The target is Heme NO binding protein.

Target sequence: MTRDVPETHPLHRLFRGITENTFHTELGIADPGLVGYVAGLLARFVPSQAIFKIRDGEGREVTQVSAMIAEAESSPDDDRRKECHRHVGDFTLFWTGVYPEALPKLREARLADHLVNFQEQGKRSYFLASTFEGTQAPVLRRLSAEFELCAFGLSLVRQEWERSDGLSDRIGLILES

Starting minibinder sequence: SMTIAEKVKAKIREYVAENGGIDKSRHIPSVAMLLRRKSVENPSFRARFSEDDFYEVVDFLFEQ

The two are predicted to dock like this:
Amino acid sequence: MTRDVPETHPLHRLFRGITENTFHTELGIADPGLVGYVAGLLARFVPSQAIFKIRDGEGREVTQVSAMIAEAESSPDDDRRKECHRHVGDFTLFWTGVYPEALPKLREARLADHLVNFQEQGKRSYFLASTFEGTQAPVLRRLSAEFELCAFGLSLVRQEWERSDGLSDRIGLILES
Amino acid sequence: SMTIAEKVKAKIREYVAENGGIDKSRHIPSVAMLLRRKSVENPSFRARFSEDDFYEVVDFLFEQ
């Protein structure tokens, strides 16, 4: 069974509204292309499977940034190469901005990634993706140029959700069993 | 036994009964991020908590 695409789901509208408000009021950014992309990133990465979109030739999840880059470099298909680079950008932006405390756990299971600066790689990957044909080239270029600012904006969006609340605490307890 | 989604929804019902509702603009993103954090950190949890399960819980939150 499938459900509506994330862009039409009410959760996406919630992410968009919070993202729009935060980027506008805290960073002075109102560009609908950039804000829409970032809101979409949150909506795409909320389901766990989207963050592990890249698969190797055996169908296994590719979770290391270095392995994702290797997949991009080994592909003869320009659409595949673009999407792998864009995914690396999205992956590094999401974790740098939204959940940086998870990075050590990801790296411990994937030794190669302890040598990768996610910010520098994310900027490079978005730039590389922007060099391919497509209507997203301008927003990808801006994500490359403004990576740090977008990561900071995402951290502010996350802070809105990190206030202690009784519901999250109750759910957290049952998830530990 | 109950699925993870069923356990989570039961806790949401308990919370709503005790508090009269939820703050959707705060509680929904907070729960969504908690579930994602668990999925990232725990492959066994991720195997047992699908995208369908995730949206089942989120949709339930929106209904409150």

All structures and binding effects described here are predicted by computation, not measured.

V31Y/M33Y/F45W versus the starting design, our initial template: weaker predicted binding. In the binder's second helix, Tyr33 adds a hydrogen bond to the target's Arg158, but Tyr31 loses valine's contact with target Leu167. In the third helix, Trp45 rests on target Leu175 as phenylalanine did. Binder Arg37 also loses a salt bridge, and no single edit can be blamed.

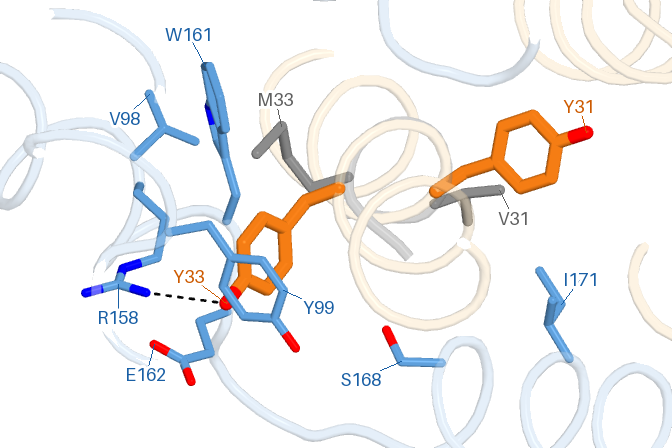
M33Y and V31Y, with old side chains in gray, new ones in orange, and target residues including Arg158, Trp161 and Ile171 in blue. In every panel, a dashed line is a polar contact in that particular model; the description keeps to bonds found in a majority of the models.

Judged against the template, E18D makes essentially no difference to predicted binding. The shorter acid, in the binder's first helix, still forms a salt bridge with the target's Arg170, which suggests that either length can deliver the charge. Glu18 stays.

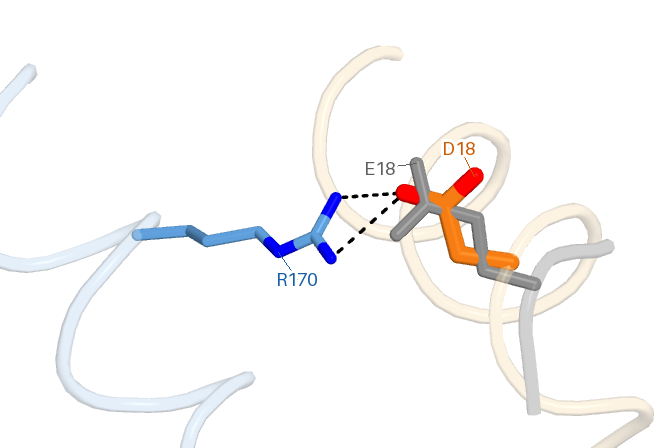
E18D beside the target's Arg170.

Grafting I12V onto the template leaves its modelled grip about the same. Isoleucine and valine both only graze the target's Leu167 and Ile171 from the first helix, so removing a methyl group probably costs little. The edit is not kept.

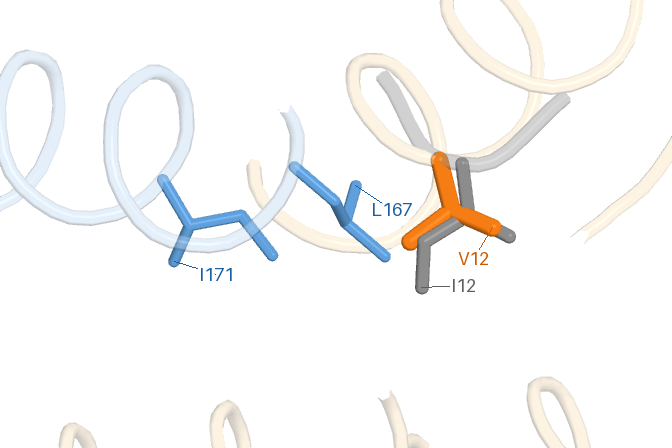
I12V with the target's Leu167 and Ile171.

L34Y/E51D/F62Y comes out weaker than the template in predicted binding. Binder Leu34 nestles against the target's Ser168, Ile171, Gly172 and Leu175, whereas tyrosine keeps only Ile171 and Gly172. In the fourth helix, Asp51 and Tyr62 gain hydrogen bonds to the target's backbone without rescuing the variant. A rigid ring may fit position 34 poorly, though that edit is never tested alone.

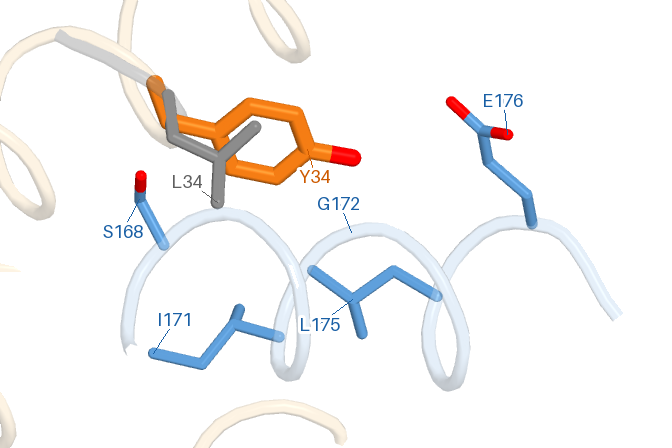
L34Y among the target's Ser168, Ile171, Gly172 and Leu175.

Judged against the template, M33W improves predicted binding. Methionine touches the target's Val98 and Trp161. Tryptophan keeps both, extends to Val46 and Tyr99, and hydrogen-bonds to Glu162. Its broad ring probably fills this largely hydrophobic site more fully while offering an NH to the nearby acid. Tyrosine also adds contacts here, but the accompanying edits in that earlier variant obscure its own effect. M33W joins the template.

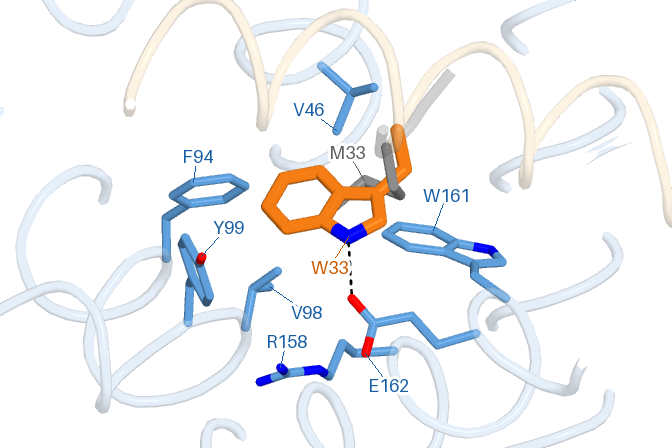
M33W with the target's Val98, Tyr99, Trp161 and Glu162.

Grafting S30E onto this new template loosens its predicted grip. Ser30, in the binder's second helix, hydrogen-bonds to the target's Ser168 and the backbone of Trp161. Glutamate keeps the Ser168 bond and reaches the backbone of target Arg163, but brings a negative charge close to target Asp165. Repulsion is a plausible cause, and serine stays.

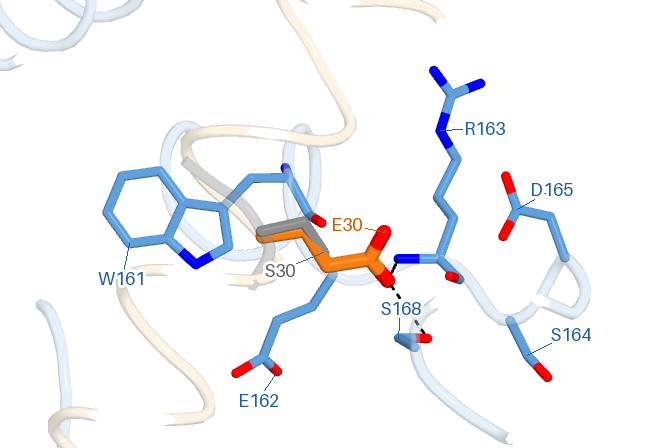
S30E near the target's Trp161, Arg163, Asp165 and Ser168.

H27W/E41I/R46W versus the template: weaker computed binding. Binder Trp27 spreads across the target from Asp165 to Ser168, where histidine touches only Leu167. Meanwhile, Ile41 cannot make glutamate's hydrogen bond to target Tyr99, and Trp46 meets target Gln49 instead of Phe52. The edits cannot be separated, but broader coverage at one position clearly does not guarantee a better prediction.

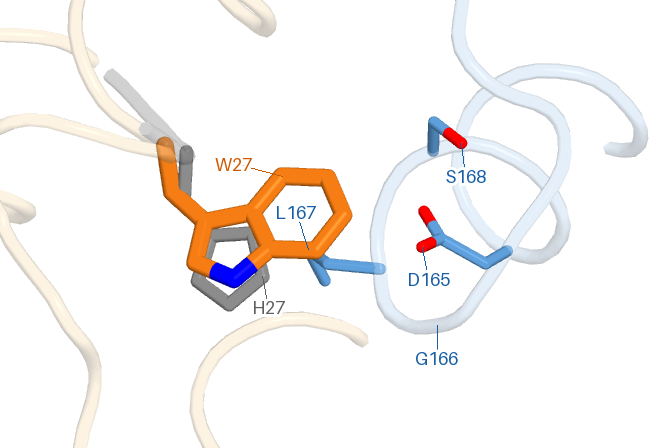
H27W alongside the target's Asp165, Gly166, Leu167 and Ser168.

Compared with the template, R36F confers improved binding in the model. From the second helix, arginine hydrogen-bonds to the backbone of the target's Val46 and Pro47. Phenylalanine gives up those bonds and settles against target Val46, Gln49, Phe94, Trp95 and Tyr99. Such an aromatic neighborhood probably suits a nonpolar ring better than a charged group, which is costly to pull out of water. R36F is carried forward.

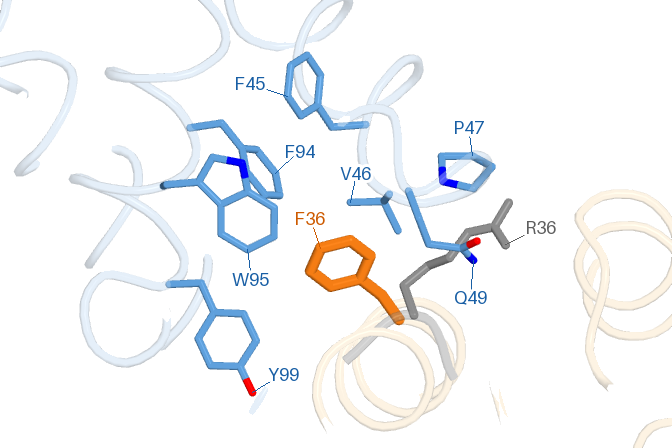
R36F with the target's Val46, Phe94, Trp95 and Tyr99.

Grafting K11V/E41D/Y55W onto the template tightens its predicted grip. In the first helix, Val11 retains lysine's contact with target Ile174 and adds Arg170 and Ile171. Asp41 keeps the hydrogen bond to target Tyr99, and its backbone bonds to target Lys105. In the fourth helix, Trp55 reaches beyond tyrosine's partners, target His9 and Pro47, to Arg3, Val5 and Leu11, while binder Asp59 gains a salt bridge with Arg3. Fuller packing may explain the gain, but the credit belongs to the set, and all three edits enter the template.

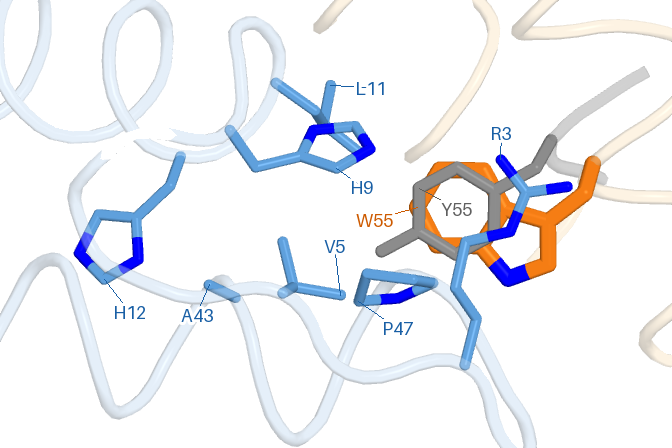
Y55W among the target's Arg3, Val5, His9, Leu11 and Pro47.

D41E versus the updated template: about equivalent in predicted binding. Restoring glutamate in the second helix preserves the hydrogen bond to target Tyr99 and drops the backbone bond to target Lys105. This suggests that the previous gain owes more to K11V, Y55W or both. Asp41 remains.

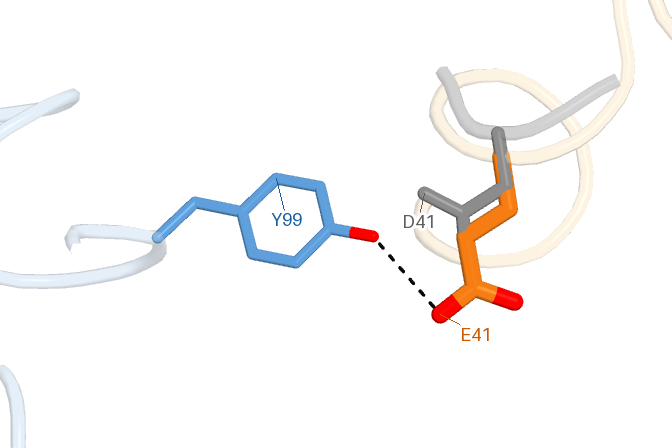
D41E next to the target's Tyr99.

Judged against the template, K38L brings no real change in expected binding. Lys38, in the binder's second helix, leans on the target's Leu175 and hydrogen-bonds to its backbone. Leucine loses the bond but touches both Leu175 and Glu176, apparently an even trade. The template keeps lysine.

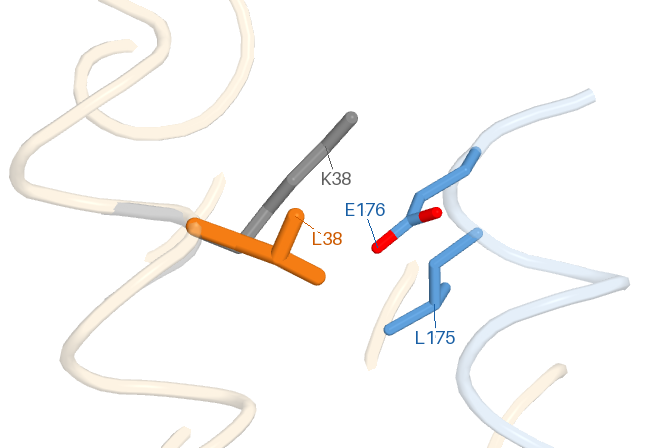
K38L beside the target's Leu175 and Glu176.

Grafting W33K/D41K/F49S onto the template greatly loosens its predicted grip. Lys33 still touches the target's Trp161 and Glu162, but loses tryptophan's contacts with Val98, Tyr99 and Arg158 and its hydrogen bond to Glu162. Lys41 also lets go of target Tyr99, and a new hydrogen bond from Ser49, in a binder loop, to target Gln49 does not compensate. Given the benefit of M33W alone, losing the ring is probably a major cause, although the other edits may contribute.

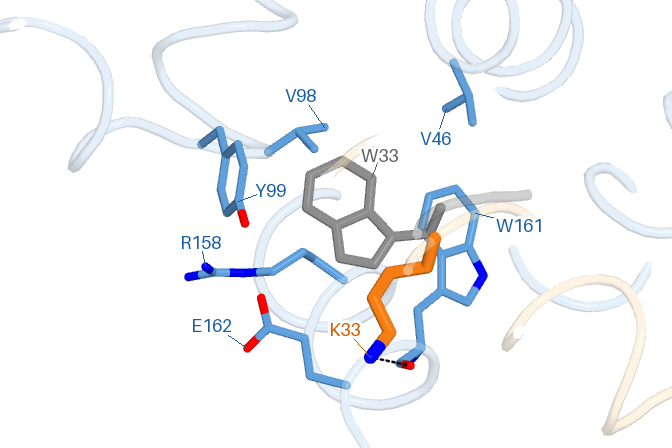
W33K with the target's Val98, Tyr99, Arg158, Trp161 and Glu162.

E18R/E51H/F54V is predicted to bind more weakly than the template. Arg18 replaces the salt bridge to target Arg170 with a meeting of positive charges. In the fourth helix, His51 forfeits glutamate's salt bridge to target Lys53 and its hydrogen bonds to Thr2 and the Gln49 backbone. Val54 hardly reaches target Pro47, on which phenylalanine rests. Any of these losses could matter, and none of the edits is kept.

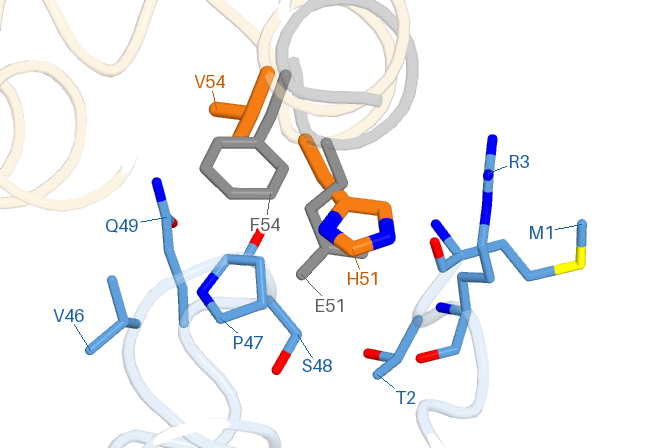
E51H and F54V near the target's Thr2, Pro47, Ser48 and Gln49.

Set against the template, K38A leaves computed binding much as it is. Alanine still touches the target's Leu175, without the backbone hydrogen bond. Together with K38L, this suggests that the bond is dispensable, though Lys38 again stays in the binder.

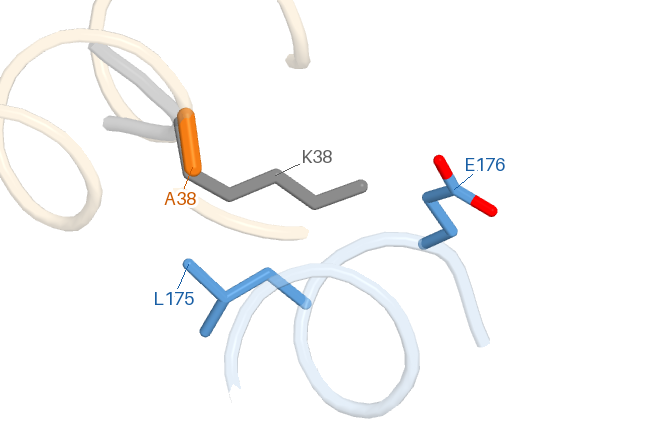
K38A beside the target's Leu175 and Glu176.

Grafting I4L onto the template leaves its predicted grip essentially unchanged. Ile4, early in the binder's first helix, only brushes the target's Leu175, and leucine makes no lasting contact. The position seems peripheral, and the edit is dropped.

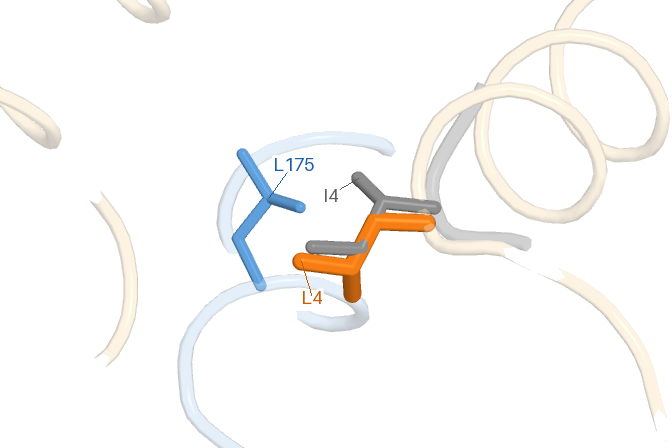
I4L with the target's Leu175.

The best design overall carries K11V/M33W/R36F/E41D/Y55W. It is predicted to bind far better than the starting design, and its interface is modelled with confidence.

Final sequence: SMTIAEKVKAVIREYVAENGGIDKSRHIPSVAWLLFRKSVDNPSFRARFSEDDFWEVVDFLFEQ

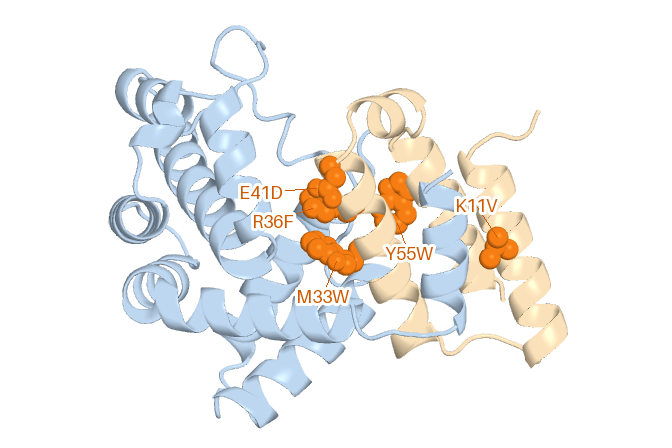
The final complex, with the target in pale blue, the binder in pale orange, and side chains that differ from the start as orange spheres.

For this target, the predictions most clearly favor large aromatic side chains on the binder's second helix. Tryptophan at 33 lies against target Val98, Tyr99 and Trp161 and bonds to Glu162, while phenylalanine at 36 ends up against target Val46 and Phe94. Each improves predicted binding as a single edit. Valine at 11, by target Ile171 and Ile174, and tryptophan at 55, by the target's N-terminal segment, also look favorable, though only as part of a group.

Around these positions, the predictions favor keeping a small, neutral serine at 30 and an acid at 18 facing target Arg170. Combined edits give more tentative support to valine at 31, leucine at 34, either acid at 41, glutamate at 51 and phenylalanine at 54. Positions 4, 12 and 38 tolerate the aliphatic replacements tried. The changes to avoid, by these predictions, are placing like charges beside target Asp165 or Arg170, removing the ring at 33, and adding bulk at the expense of existing contacts.